A methionine, the second of an adjacent pair on a helix, was the most distinctive residue at this site on the DUF3892 domain-containing protein from Leuconostoc. The site also took in a strand and a run of aspartates.

Target: MTKYYIYKVHYTDNHDQFDEVEVFRTIDGQKFSIKTTTKIKRDAMIEKMMAGVIFETIHQKFGSTKWYRGKEIIIDDDSYIKTESSVKKSDNLGRLPEY

Starting nanobody: QVQLQESGGGLVQAGGSLRLSCAASERIADVYFMGWFRQGPGKEREFAAAISRKTGITYYADSVKGRFTISRDNDKNTVYLQMNSLKPDDTAVYYCAAFDLRRRSKYPGGYYTAYWGQGTQVTVSS

The predicted pose of the binder on its target:
């Protein structure tokens, strides 16, 4: 089972959608390596999710080298990509570093 | 219990076209996406196309963009896949799926997909 941890996001200028995320890839669905990263475009992320790939946010607290798991990604009824259900008409991956 | 039935598969020469249909036996009120996956000889099942039943927004794998068009008829609980400019690499069993991306299944397999058709063979000769 393939899983990606999202640690950075690039939002479009008006912040309604992201267009790209940067991720760590898991080795066995539980462990991951920070040495290998890749960027995934929004449409490719959706395609992977439809194929059963899991995306989850991952965070580093200010001043810490430790990583903390966030939330699994969902797609709502209006095709917005979110970490939790909401009525807002926008993508929202929570508080991630932006690039 | 919902059953998905594919039709429209067959043998076609490269460059040709086929139209697949998928009809649901009843309305799938809690599933907002329908789409198509395919499995070629010796390959894993891969995503091809999907459409939101609510919004009509479509999604395509890179390998089929510009050649395949997915559409829906919600009154008939049916989705269609128009496949143009077919290539030998498009040879596969095509599966209709109805699925929900709002939650993962808790069952073994852990995927978002809820219902699958039995598949229809598409063979593209050179």
């Amino acid at each position: 089972m393939t899983k990606y941890y999202i640690y950075k996001v690039h939002y479009t200028d008006n912040h309604d959608q992201f267009d790209e995320v940067e991720v760590f890839r898991t080795i066995d669905g539980q462990k991951f390596s920070i040495k290998t990263t890749t960027k995934i475009k929004r449409d490719a992320m959706i395609e992977k999710m439809m194929a059963g790939v899991i995306f989850e946010t991952i965070h580093q607290k200010f001043g810490s080298t430790k990583w903390y798991r966030g939330k699994e990604i969902i797609i709502d009824d209006d095709s917005y990509i979110k970490t939790e259900s909401s009525v807002k008409k926008s993508d929202n991956l929570g508080r991630l570093p932006e690039y | 219990q919902v059953q998905l039935q594919e039709s429209g598969g067959g043998l076609v020469q490269a460059g040709g076209s086929l139209r697949l249909s998928c009809a649901a036996s009843e309305r799938i009120a809690d599933v907002y996406f329908m789409g198509w996956f395919r499995q070629g000889p010796g390959k894993e099942r891969e995503f091809a196309a999907a459409i939101s039943r609510k919004t009509g927004i479509t999604y395509y794998a890179d390998s089929v963009k510009g050649r395949f068009t997915i559409s829906r008829d919600n009154d008939k609980n049916t989705v269609y896949l128009q496949m143009n400019s077919l290539k030998p690499d498009d040879t596969a069993v095509y599966y209709c799926a109805a699925f929900d991306l709002r939650r993962r299944s808790k069952y073994p397999g852990g995927y978002y997909t809820a219902y699958w058709g039995q598949g229809t063979q598409v063979t593209v000769s050179s």

Numbering is sequential along each chain, without an antibody scheme. Every structure was predicted, and every verdict on binding was computed from those models rather than measured.

## Position 59

Swapping Y to G at position 59, in CDR2, was predicted to outperform the starting nanobody, and this variant became the parent sequence. The start had no reliable docking arrangement, whereas the variant settled with G59 just grazing target E47 and M50. Removing the ring may have let the binder approach the helix more easily.

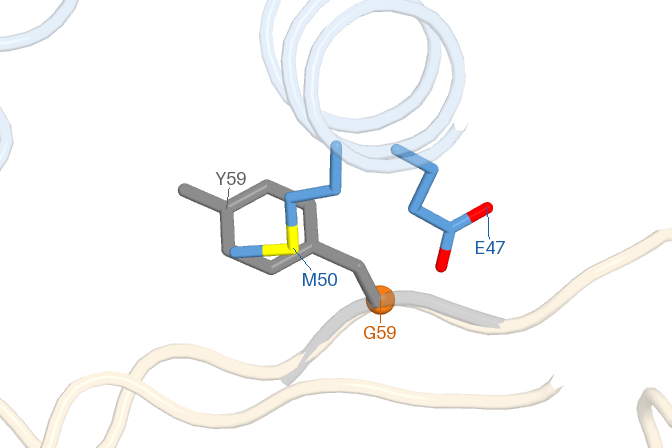
Y to G at position 59 near target E47 and M50, with the old binder overlaid on the new pose (old side chain gray, new orange, target blue). Dashes in these pictures mark polar contacts in a single prediction; the description keeps to bonds found in a majority of the models.

## Position 102

R to K at position 102, in CDR3, was expected to leave the binder far less able to bind. R102 had rested against target D76; with lysine, the complex could not be modelled reliably. The charge was unchanged, so arginine's reach or flat guanidinium group probably mattered.

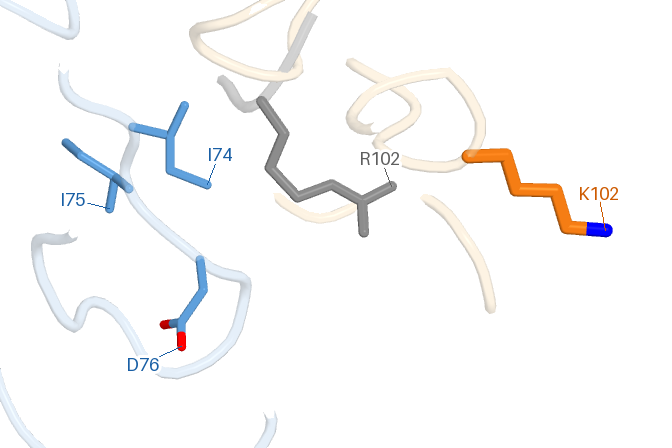
R to K at position 102, overlaid on the parent pose beside target I74, I75 and D76.

## Positions 30 and 104

With D to V at position 30 and R to K at position 104, predicted affinity fell steeply. D30, in CDR1, had only brushed target D77. R104, in CDR3, had hydrogen-bonded to the backbone of target G52 and V53, lain against I54 and formed a salt bridge with E72. No dependable pose remained. Lysine's narrower hydrogen bonding was a plausible cause, though neither swap was tested alone.

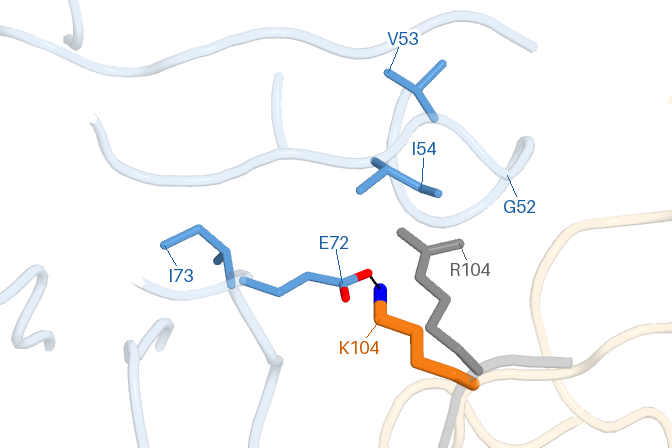
R to K at position 104, with target G52, V53, I54, E72 and I73.

## Positions 59 and 101

Following G to D at position 59 and L to V at position 101, modelled binding was badly impaired. L101, in CDR3, had nestled against target M50 and I75, and the variant had no convincing pose. Valine could have fallen short of that greasy surface, or aspartate could have been repelled by target E47.

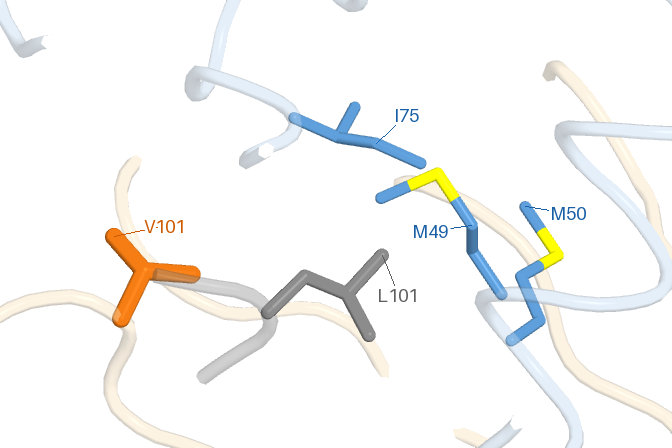
L to V at position 101, overlaid on the parent pose with target M49, M50 and I75.

## Position 111

Y to H at position 111, in CDR3, was predicted to underperform the parent sequence by a wide margin. Y111 had covered target M49 and G52 and hydrogen-bonded to the M49 backbone. With histidine the docking became uncertain, perhaps because the shorter, more polar ring could not fill either role.

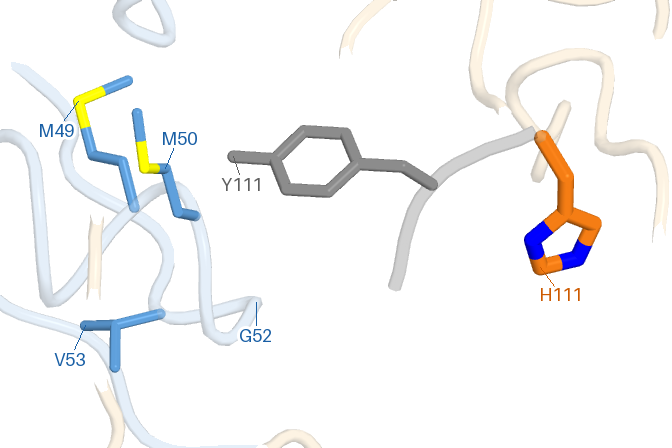
Y to H at position 111, overlaid on the parent pose with target M49, M50, G52 and V53.

## Positions 59 and 104

G to Y at position 59 with R to L at position 104 was expected to leave the binder less able to bind. The pose shifted: Y59 met target I46 and M50 and hydrogen-bonded to S79, while L104, lacking arginine's polar tip, only skimmed M49, I54 and E72.

Binder Y32 gained packing on target D77, and binder A50 on target M50. However, binder T55 and I57 lost their packing on target S79 and I46, Y111 lost its hydrogen bond, and binder D62 came near the similarly charged target E47. The gains apparently did not cover the losses.

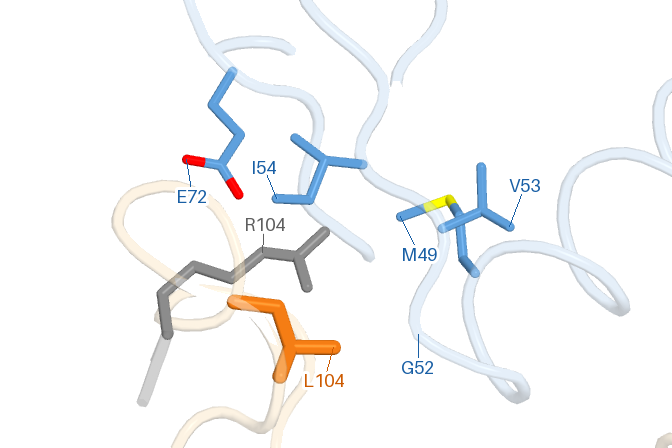
R to L at position 104, with target M49, G52, V53, I54 and E72.

## Positions 54 and 55

For K to L at position 54 and T to D at position 55, predicted affinity dropped sharply. In CDR2, K54 had formed salt bridges with target D77 and D78, while T55 lay against D78 and hydrogen-bonded to S79. The variant could not be placed with confidence, plausibly because it removed a positive charge and added a negative one facing an acidic loop.

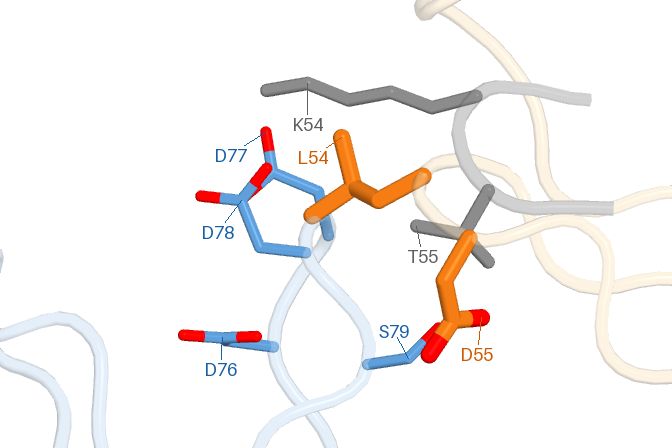
K to L at position 54 and T to D at position 55, overlaid on the parent pose with target D76, D77, D78 and S79.

## Positions 31 and 103

Following V to A at position 31 and R to A at position 103, modelled binding improved, and both swaps were carried forward. A31, in CDR1, packed against target D77, which valine had hardly reached. A103, in CDR3, brushed target I74, where arginine had made no lasting contact.

Binder L101 gained packing on target M49 and a backbone-to-backbone hydrogen bond with I75, and the binder Y60 backbone hydrogen-bonded to target E47. R104 gave up its salt bridge, and Y111 its hold on M49. The smaller side chains may together have allowed closer seating.

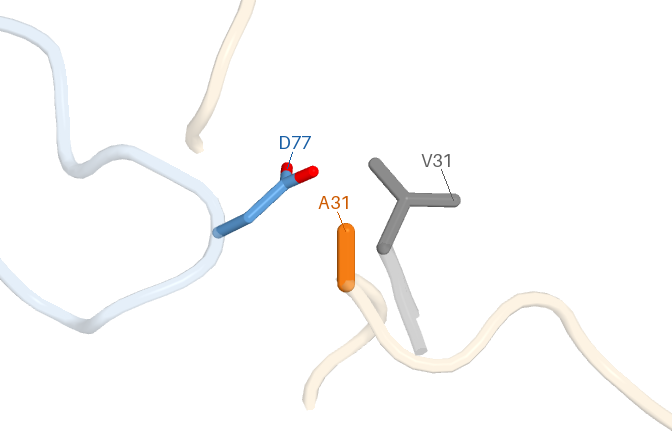
V to A at position 31, beside target D77.

## Positions 99 and 109

F to W at position 99 with G to L at position 109, both in CDR3, was predicted to fall far below the parent sequence. F99 had packed against target M50, but tryptophan scarcely met it, and position 109 had no stable contact either way. The larger ring may have fitted poorly, or the loop may have needed glycine's flexibility.

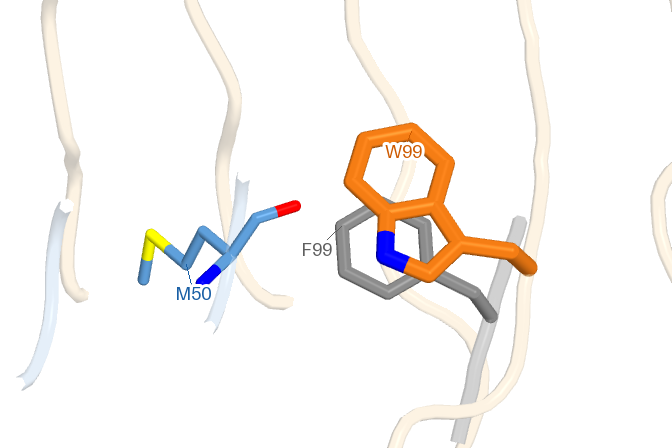
F to W at position 99, beside target M50.

## Positions 59 and 109

G to E at position 59 and G to K at position 109 were expected to leave the binder much less able to bind. No trustworthy pose emerged. Glutamate, like aspartate earlier, would have brought negative charge toward target E47, although the loss of G109, which had no stable target contact, could also have contributed.

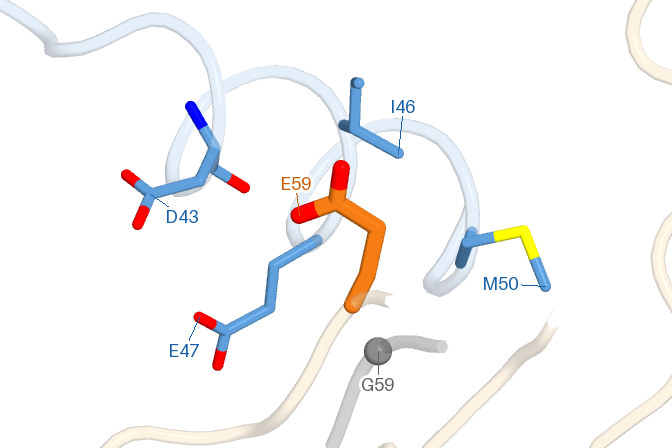
G to E at position 59, with target D43, I46, E47 and M50.

## Positions 54 and 109

With K to H at position 54 and G to F at position 109, predicted affinity fell. Histidine, usually uncharged, touched target D78 without replacing lysine's salt bridge. F109 only grazed target A51, and binder A31 lost its packing on target D77. The missing charge was a plausible cause, but G109 had again changed too.

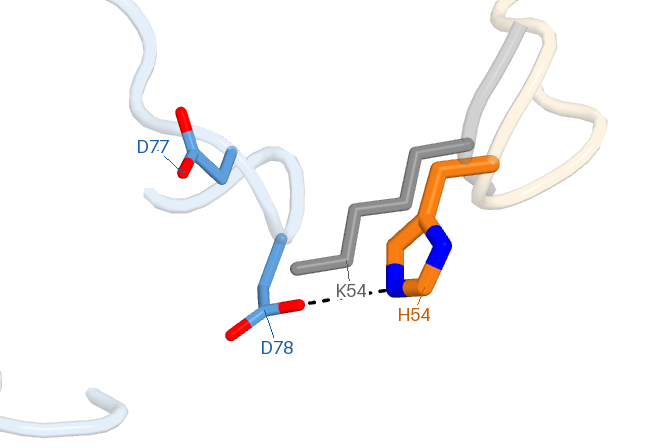
K to H at position 54, with target D77 and D78.

## Position 101

Following L to M at position 101, modelled binding was severely impaired. Methionine kept leucine's packing against target M49, M50 and I75, as well as the backbone hydrogen bond to I75, so the contacts did not explain the drop.

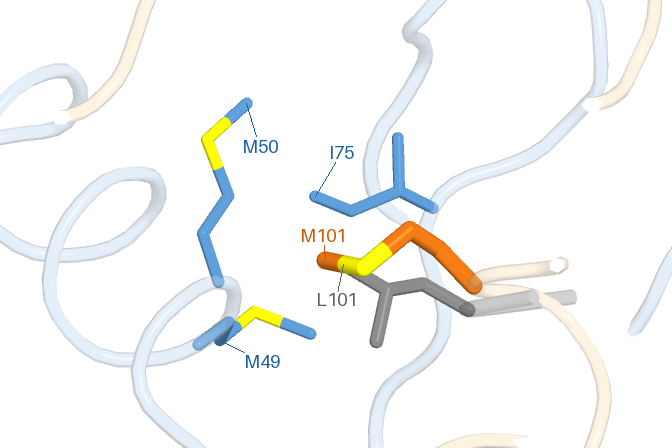
L to M at position 101, with target M49, M50 and I75.

## Positions 101 and 105

L to V at position 101 with S to V at position 105 was predicted to do far worse than the parent sequence. The shorter V101 kept its packing on target I75 but lost M49, M50 and the backbone hydrogen bond. V105, also in CDR3, lost the backbone hydrogen bond that serine had made to target E72. Either could have loosened the loop.

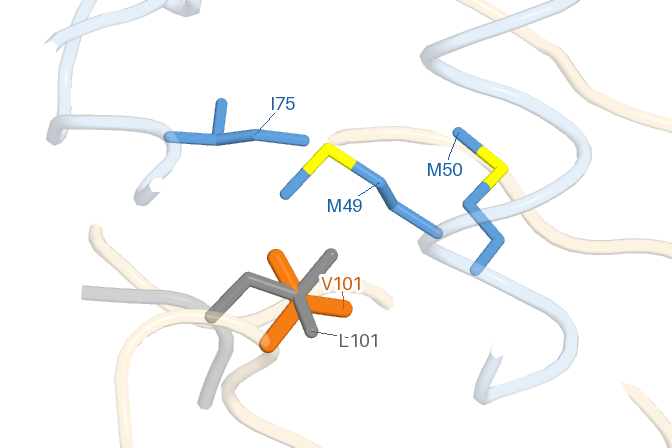
L to V at position 101, with target M49, M50 and I75.

## Positions 108 and 112

P to N at position 108 and Y to R at position 112 were expected to leave the binder better able to bind, and the variant became the parent sequence. Neither CDR3 position held a steady target contact before or after. Any benefit was presumably indirect, perhaps through loop shape or added positive charge near an acidic site.

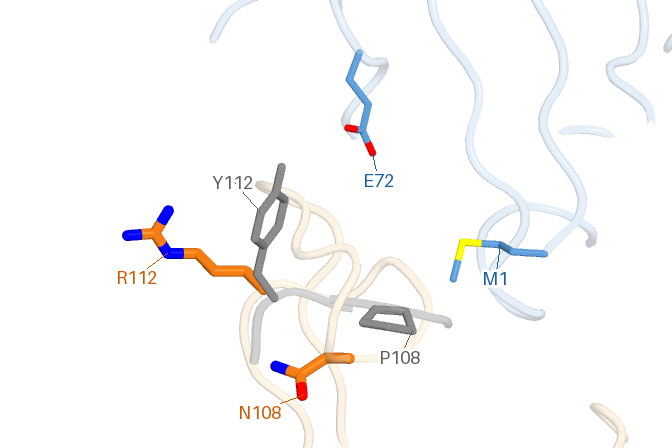
P to N at position 108 and Y to R at position 112, with target M1 and E72.

## Position 101 again

For L to I at position 101, predicted affinity fell a long way. Isoleucine kept target M49, I75 and the backbone hydrogen bond, but lost M50. Taken with the methionine and valine variants, this suggested that leucine's particular shape mattered beyond simple hydrophobicity.

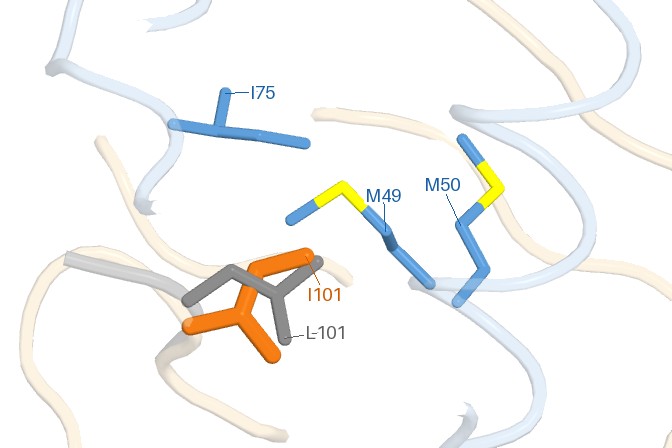
L to I at position 101, with target M49, M50 and I75.

## Positions 30 and 58

Following D to S at position 30 and T to H at position 58, modelled binding was essentially unchanged, and the parent sequence was kept. Position 30 had no stable target contact with either residue, and position 58, in CDR2, only brushed target M50 in both forms. Both seemed peripheral.

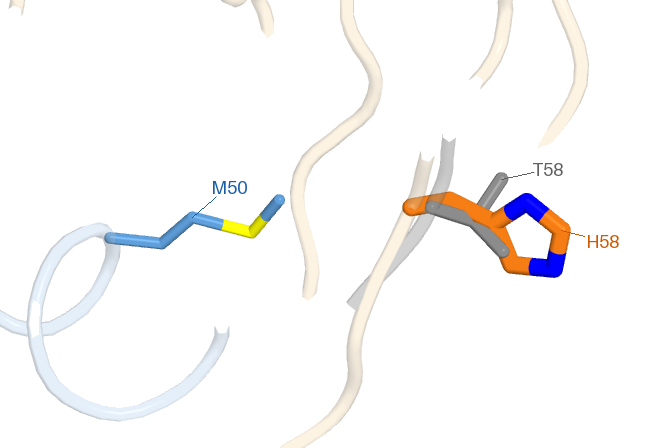
T to H at position 58, beside target M50.

## Positions 50 and 59

A to I at position 50 with G to Y at position 59 was predicted to underperform the parent sequence heavily. Binder A50, in CDR2, had sat against target M50, with G59 grazing the same helix, and the variant had no credible pose. Tyrosine had been accommodated earlier in a shifted pose, but enlarging both residues may have crowded the methionine.

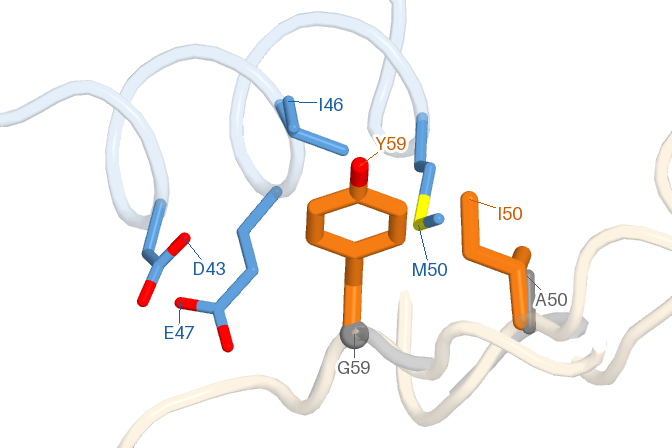
A to I at position 50 and G to Y at position 59, overlaid on the parent pose with target D43, I46, E47 and M50.

## What the predictions favored

The best design carried Y to G at position 59, V to A at position 31, R to A at position 103, P to N at position 108 and Y to R at position 112. It had a confidently modelled interface and was predicted to bind far better than the start.

Final nanobody: QVQLQESGGGLVQAGGSLRLSCAASERIADAYFMGWFRQGPGKEREFAAAISRKTGITGYADSVKGRFTISRDNDKNTVYLQMNSLKPDDTAVYYCAAFDLRARSKYNGGYRTAYWGQGTQVTVSS

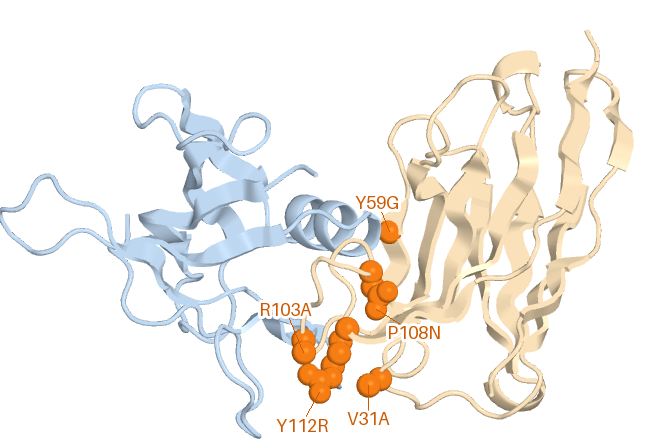
The whole final complex, with the target pale blue, the binder pale orange and side chains differing from the start as orange spheres.

The predictions favored a close hydrophobic fit around target M50, supplied by binder F33, F47, A50, F99 and L101, with I57 against target I46. Leucine at 101 was the clearest preference, bridging target M49, M50 and I75 while its backbone paired with the strand.

Around that core, they favored positive side chains facing the target's acids: binder K54 at D78, R102 at D76 and D77, R104 at E72 (its salt bridge restored in the final model) and framework K65 at E47. Binder T55 offered a hydroxyl to target S79, and the Y60 backbone bonded to target E47.

Small residues were favored at binder position 59 and, as a pair, at 31 and 103. The models argued against lysine at 102, any tested replacement of L101 and, in the earlier pose, histidine at 111. Less certainly, because those swaps came in pairs, they disfavored acids at 55 or 59, extra bulk around target M50, and replacing K54, R104 or G109.